# Nanobody variants against a Clostridium core-binding domain protein

The target was a core-binding (CB) domain-containing protein from Clostridium.

Target sequence: MLEKFENYLLYKEHKSSSTIKTYSRYIQKFINWYYISSGKKLLKLNMEIINNYKDYLVFIKKRKQTTLNVELSALTKFNSFFCYKNAPKNYITSKKHKNINYS

Starting nanobody: EVQLVESGGGVVQPGRSLRLSCAASGFTISNAGMHWVRQAPGKGLEWIGNIQPDGMKLYNPSLKSLVTISRDDSTNTLYLQMNSLRAEDTAIYYCAKRRAGGVSVDEYYYFDYWGKGTLVTVSS

The two are predicted to dock like this:
């Protein structure tokens, strides 16, 4: 999952190497937290899971605002990756079809 | 108008259990993240835990074995069950509604509505 997210950041989002490393590190922490907290692999992403992680960062890890902002930016991109990853591969994105292939 | 009213506090002996209630009005409790926070005399705020709209919960690790959060959507009421109470659990207990949108590390900004609190005193 994380390697695919890094490829998404590089090829779809055109992020720098340093940004990819930073975001990947934060997302690994999020995935680990979810596994420890729920005992389950992360299979779906929704606002309730994200909001619980925000609460964890604020109240348990006591992150400074600046660090929290970067971690939330990484989560926003991870949510975008999850939407991109789960989009139908044959979805038409061409202007000729009015639908565009997201892959 | 949004209101949160805590109840169930009082004086209890160490080792006993207590359940606090928070009656919500002016919004549907299951549509918001709901939290319990406490403040011991002369101390800062200590976050206890939450319950999200879908029922997902998170607890302060130092309190996880002692507390349980639940809600009753039919009565629009949030609950905090506390077990094996200790003198250090003496505090004013607040329920709070999470502010929609951005995230702040300032607890007073993180929540848009607070109850008035209910006092729990644990003494022999």
């Amino acid at each position: 999952m994380l390697e695919k997210f890094e490829n998404y950041l590089l090829y779809k989002e055109h992020k720098s190497s340093s940004t990819i490393k930073t975001y990947s590190r934060y997302i690994q922490k999020f995935i680990n937290w979810y596994y420890i907290s729920s005992g389950k692999k992360l299979l779906k992403l929704n606002m309730e899971i994200i909001n619980n992680y925000k609460d964890y960062l604020v109240f348990i890890k006591k992150r400074k605002q600046t660090t929290l902002n970067v971690e939330l930016s990484a989560l926003t991109k991870f949510n975008s990756f999850f939407c991109y990853k789960n989009a139908p591969k044959n979805y038409i994105t061409s202007k000729k079809h009015k639908n565009i292939n997201y892959s | 108008e949004v209101q949160l009213v805590e109840s169930g506090g009082g004086v209890v002996q160490p080792g006993r259990s207590l359940r606090l209630s928070c009656a919500a009005s002016g919004f549907t409790i299951s549509n918001a993240g709901m939290h319990w926070v406490r403040q011991a005399p002369g101390k800062g705020l200590e976050w206890i835990g939450n319950i999200q709209p879908d029922g997902m919960k998170l607890y302060n690790p130092s309190l996880k074995s002692l507390v349980t959060i639940s809600r009753d959507d039919s009565t629009n009421t949030l609950y905090l069950q506390m077990n094996s109470l200790r003198a250090e659990d003496t505090a004013i207990y607040y329920c709070a509604k999470r502010r929609a949108g951005g995230v702040s590390v300032d607890e007073y900004y993180y929540f848009d509505y607070w109850g008035k609190g209910t006092l729990v005193t644990v003494s022999s």

All structures and binding outcomes came from computational predictions of the complex, not from measurements.

## Variant 1: V103G/V105P/D106Y

The CDR3 replacements V103G/V105P/D106Y were predicted to strengthen binding. In a shifted pose, binder Gly103 gave up valine's packing on target Lys54, Leu68 and Leu72, while Pro105 settled against target Val58 and Phe59. Binder Asp106 had lacked a steady partner, but Tyr106 lay against target Val58, Lys64, Gln65 and Leu68. The new packing may have outweighed the loss, though no replacement was tested alone. This variant became the incumbent, the base for further replacements.

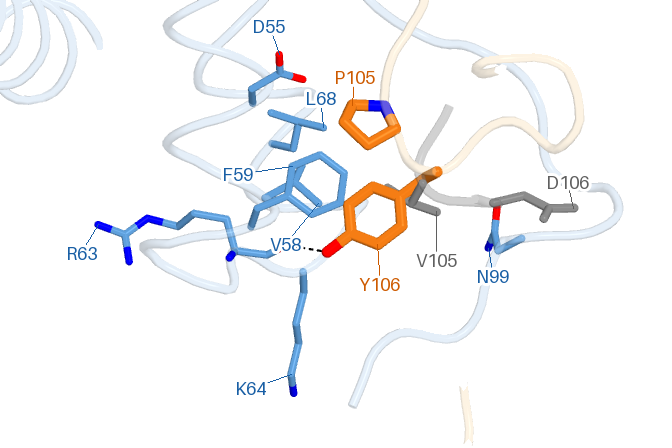
V105P/D106Y, with old side chains gray, new ones orange, and target residues including Val58, Phe59 and Leu68 blue. In every panel, a dashed line is a polar contact in that particular model; the text follows the consensus of the predictions, so the two can differ.

## Variant 2: D54T/E107L

D54T/E107L scored below the incumbent. In CDR2, threonine replaced an aspartate uncomfortably close to target Glu48 and hydrogen-bonded to that glutamate. In CDR3, Leu107 reached target Phe59, where Glu107 had only skimmed the target elsewhere. Both changes looked favorable locally, but the pose moved and binder Pro105 lost its own contact with Phe59.

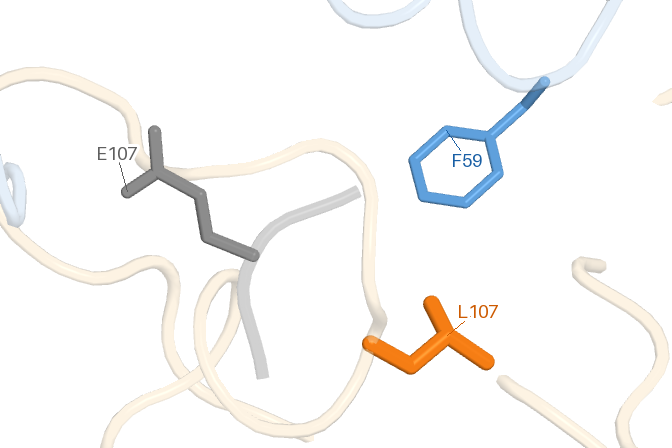
E107L beside target Phe59.

## Variant 3: G33S/G102N/P105I

Predicted affinity was lower with G33S/G102N/P105I. Ser33 in CDR1 only grazed target Asp55, and Asn102 in CDR3 found no steady partner. Binder Ile105 lost proline's packing on target Val58 and Phe59, suggesting that a hydrophobic side chain alone was not enough.

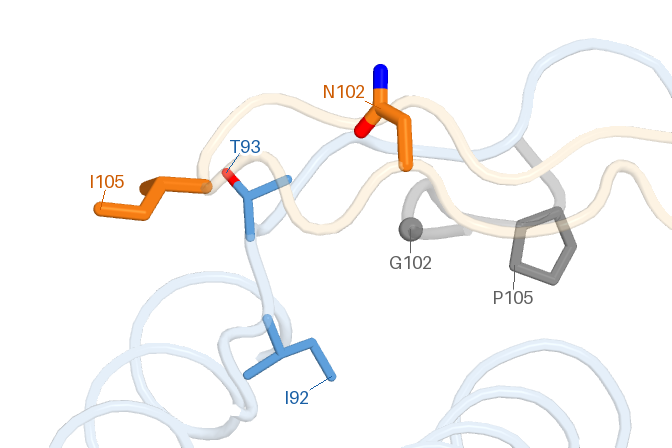
P105I/G102N with target Ile92 and Thr93.

## Variant 4: E107I

E107I alone made a poorer predicted binder. The isoleucine met target Phe59, as did binder Tyr110, but the nanobody shifted, separating its Pro105 from target Val58 and its Met56 from target Ser37. The new hydrophobic contacts apparently did not repay the rearrangement.

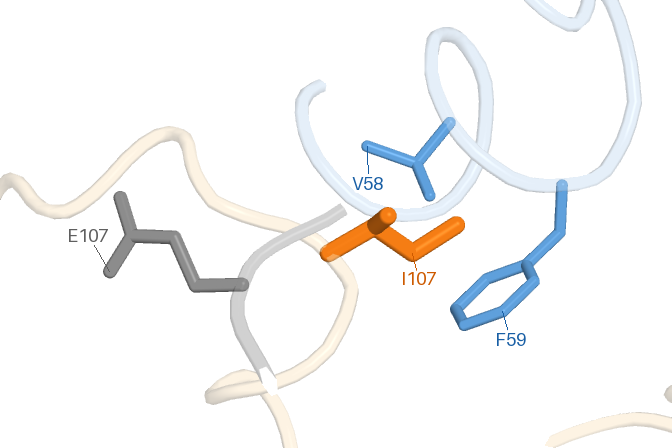
E107I with target Val58 and Phe59.

## Variant 5: Y106L/E107L

Y106L/E107L was expected to hurt binding. Binder Leu107 again reached target Phe59, but Leu106 kept neither tyrosine's broad packing nor its hydrogen bond to the backbone of target Arg63. Leucine, shorter and without a hydroxyl, was probably a poor substitute in this background.

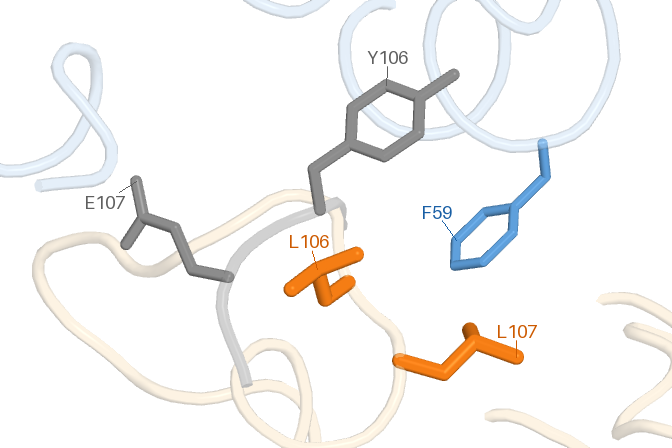
Y106L/E107L with target Phe59.

## Variant 6: D54G

D54G scored above the incumbent and was carried forward. Binder Asp54 had held a negative charge near target Glu48, whereas glycine made a backbone hydrogen bond to it. Binder Gln52 also gained packing on that glutamate. Relief of repulsion and room for a close backbone approach were plausible reasons.

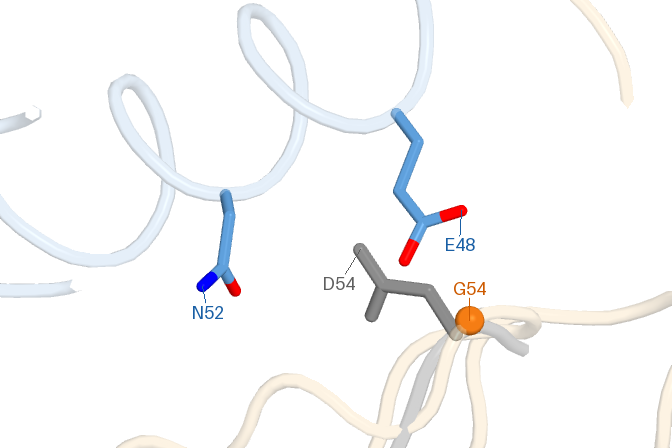
D54G with target Glu48 and Asn52.

## Variant 7: E107I/F111L

With E107I/F111L, predicted affinity was higher, and this variant became the incumbent. Binder Glu107 had rested on target His97, and Phe111 had only brushed target Phe59. In the new pose, Ile107, Leu111 and CDR1 His35 all packed against that aromatic ring. Since E107I alone had scored lower, the gain presumably depended on Leu111, the Gly54 background, or both.

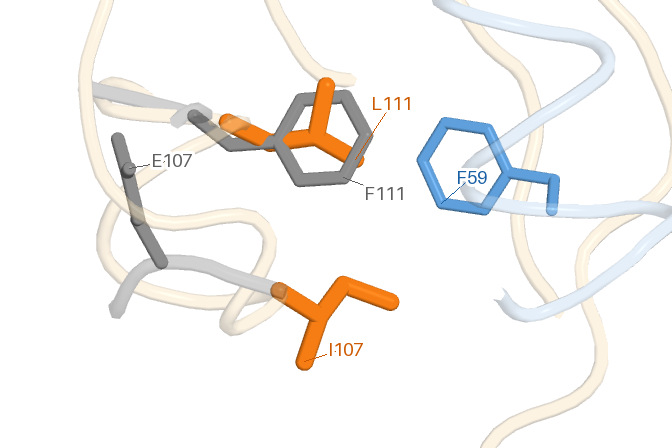
E107I/F111L beside target Phe59.

## Variant 8: G54N/M56E/K57H

The CDR2 replacements G54N/M56E/K57H were predicted to weaken binding. Binder Met56 had nestled among target Tyr34, Glu48, Ile49 and Asn52, but glutamate scarcely reached this patch, whose hydrophobic and acidic groups probably disfavored it. Backbone hydrogen bonds from all three binder positions also disappeared.

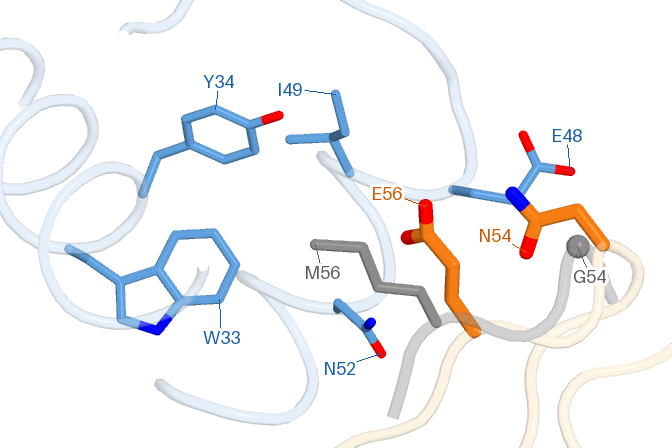
M56E/G54N with target Tyr34, Glu48, Ile49 and Asn52.

## Variant 9: M56F/L58H

M56F/L58H scored far below the incumbent. Binder Leu58 had packed against target Asp55, Tyr56 and Ile60, next to the patch covered by binder Met56. Rigid rings may have fitted these sites badly, but the complex could not be modelled reliably, so no new contacts could be assigned.

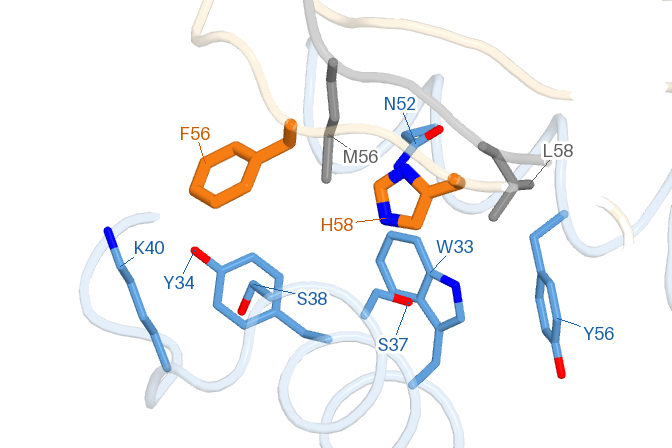
L58H/M56F with target Trp33, Tyr34, Asn52 and Tyr56.

## Variant 10: L58F/L111V

L58F/L111V gave a much poorer predicted binder. As the pose shifted, binder Phe58 exchanged leucine's contacts with target Asp55 and Ile60 for Trp33, Ser37 and Asn52. Binder Val111 hardly reached target Phe59. Excess bulk at one position and short reach at the other could each have contributed.

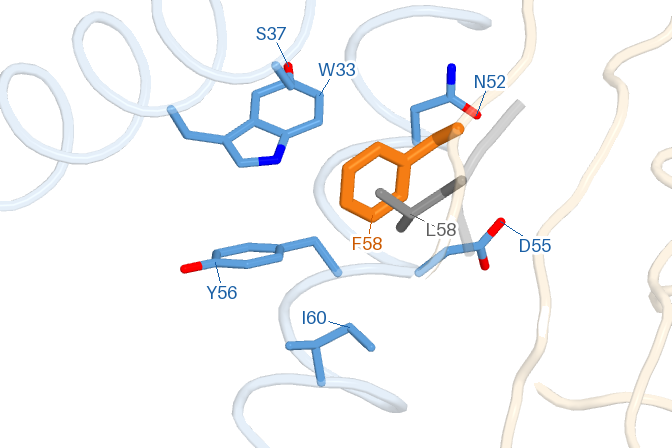
L58F among target Trp33, Ser37, Asn52, Asp55, Tyr56 and Ile60.

## Variant 11: S104M/P105G/Y110R

Binding was predicted to weaken with S104M/P105G/Y110R. Binder Met104 found packing that serine had lacked, on target Met47, Ile50, Thr76 and Asn79. However, Gly105 surrendered proline's contacts with target Val58, Gln65 and Leu68, and Arg110 lost tyrosine's packing and its hydrogen bond to target Asp55. The new patch apparently could not compensate.

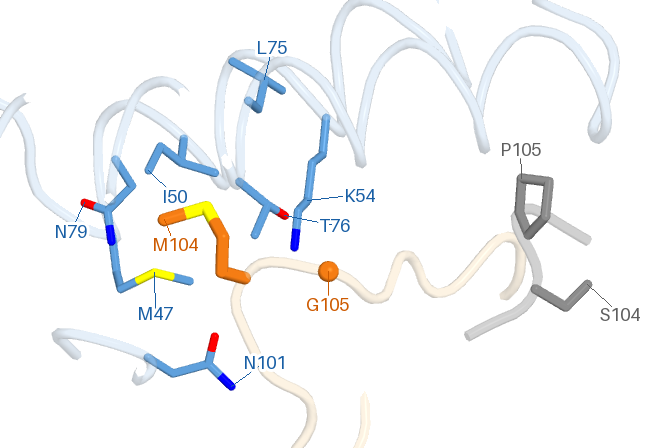
S104M/P105G with target Met47, Ile50, Lys54, Thr76 and Asn79.

## Variant 12: H35K/L58A/Y110K

Predicted affinity was far lower for H35K/L58A/Y110K. Binder Lys35 formed a salt bridge with target Asp55, but lost histidine's contact with target Phe59. Binder Ala58 no longer reached target Tyr56 or Ile60, and Lys110 retained none of tyrosine's contacts. A charge pair seemed a poor exchange for so much packing.

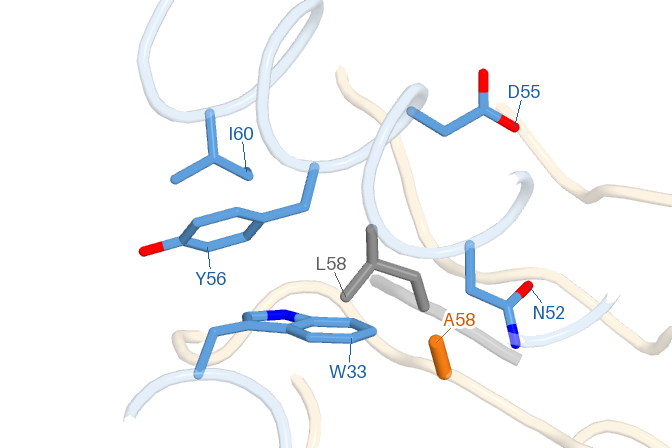
L58A with target Asn52, Asp55, Tyr56 and Ile60.

## Variant 13: N50D/S104F

N50D/S104F was expected to hurt binding badly. In CDR2, Asn50 had hydrogen-bonded to target Asn52 and Asp55; aspartate lost those bonds and brought a like charge close to Asp55. That was the likelier cause, since binder Phe104 gained packing on target Lys54 and Leu72, but neither replacement was isolated.

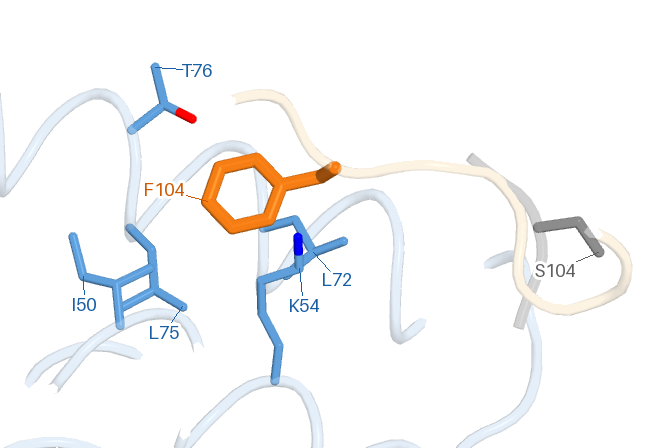
S104F with target Lys54 and Leu72.

## Variant 14: G33S/G54D/S104R

G33S/G54D/S104R scored far below the incumbent. Binder Asp54 again faced target Glu48 and lost the backbone hydrogen bond, consistent with variant 6. Binder Ser33 and Arg104 added no firm contacts, although either could have influenced the accompanying shift in pose.

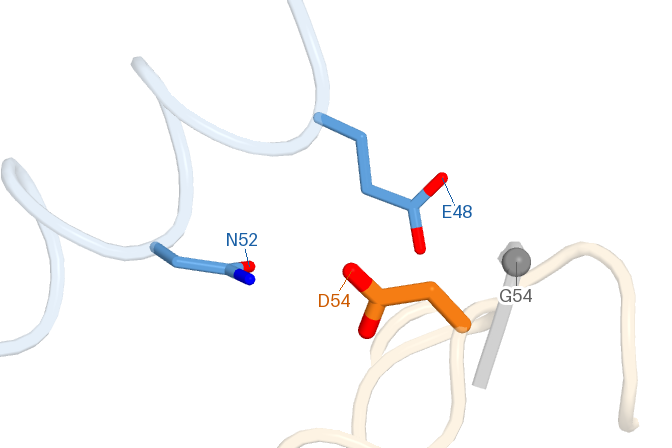
G54D with target Glu48 and Asn52.

## Variant 15: G54S/L111F

G54S/L111F was predicted to weaken binding greatly. Binder Ser54 kept the backbone hydrogen bond to target Glu48 and added a side-chain bond, while Phe111 still packed on target Phe59. These contacts did not explain so large a drop. Indirect losses may have mattered: binder His35 left target Phe59, and binder Gly55 no longer bonded to target Glu48.

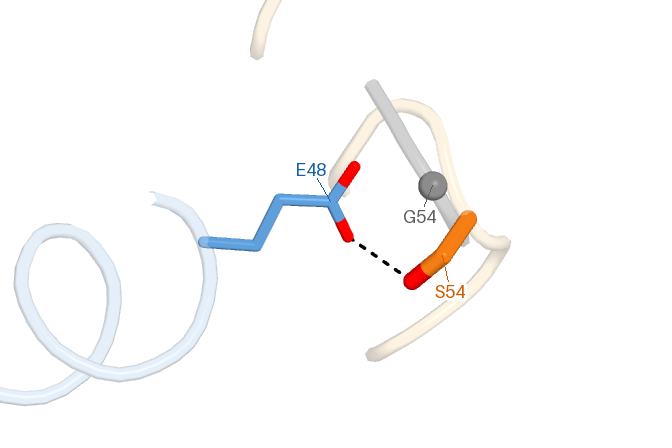
G54S beside target Glu48.

## Variant 16: G54S/P105V/Y106D

G54S/P105V/Y106D yielded a poorer predicted binder. Binder Val105 engaged target Gln65 but lacked proline's packing on target Val58 and Leu68. Binder position 106 had no steady contact before or after. With Ser54 present, binder Gly55 again lost its backbone hydrogen bond to target Glu48, so either loop could have been responsible.

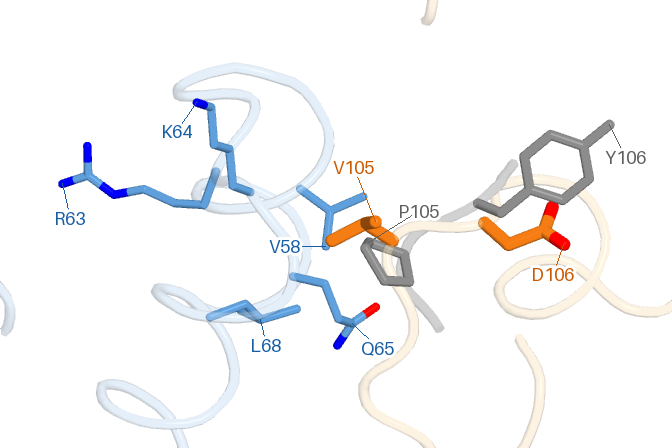
P105V/Y106D with target Val58, Gln65 and Leu68.

## What this target wants from a binder

Variant 7 was the best overall. It carried D54G/V103G/V105P/D106Y/E107I/F111L and scored far above the starting nanobody.

Final sequence: EVQLVESGGGVVQPGRSLRLSCAASGFTISNAGMHWVRQAPGKGLEWIGNIQPGGMKLYNPSLKSLVTISRDDSTNTLYLQMNSLRAEDTAIYYCAKRRAGGGSPYIYYYLDYWGKGTLVTVSS

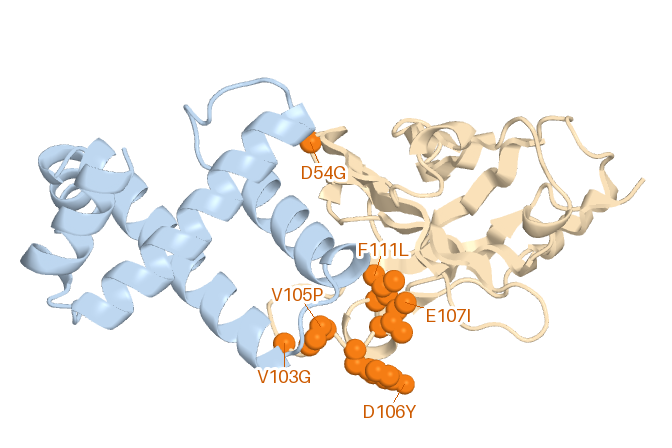
The final complex, with the target pale blue, the binder pale orange and side chains that differ from the start as orange spheres.

The predictions favored a largely hydrophobic cluster around target Phe59, supplied by binder His35, Trp47, Ile107, Tyr110 and Leu111, with Pro105 covering target Val58, Gln65 and Leu68. Context mattered, since a hydrophobic residue at binder position 107 accompanied a gain only alongside Gly54 and Leu111.

In CDR2, they favored glycine at position 54 beside target Glu48, flexible Met56 against target Tyr34 and Ile49, and medium-sized Leu58 against target Tyr56 and Ile60. Target Asp55 was best served by neutral hydrogen-bonding partners, binder Asn50, Gln52 and Tyr110, together with a salt bridge from binder Arg98.

The predictions disfavored acidic side chains at binder positions 50, 54 and 56, rings or alanine at 58, basic residues at 110, and loss of Pro105. Apart from the case of Asp54, these cautions rested on combined replacements, so each position's share remained uncertain.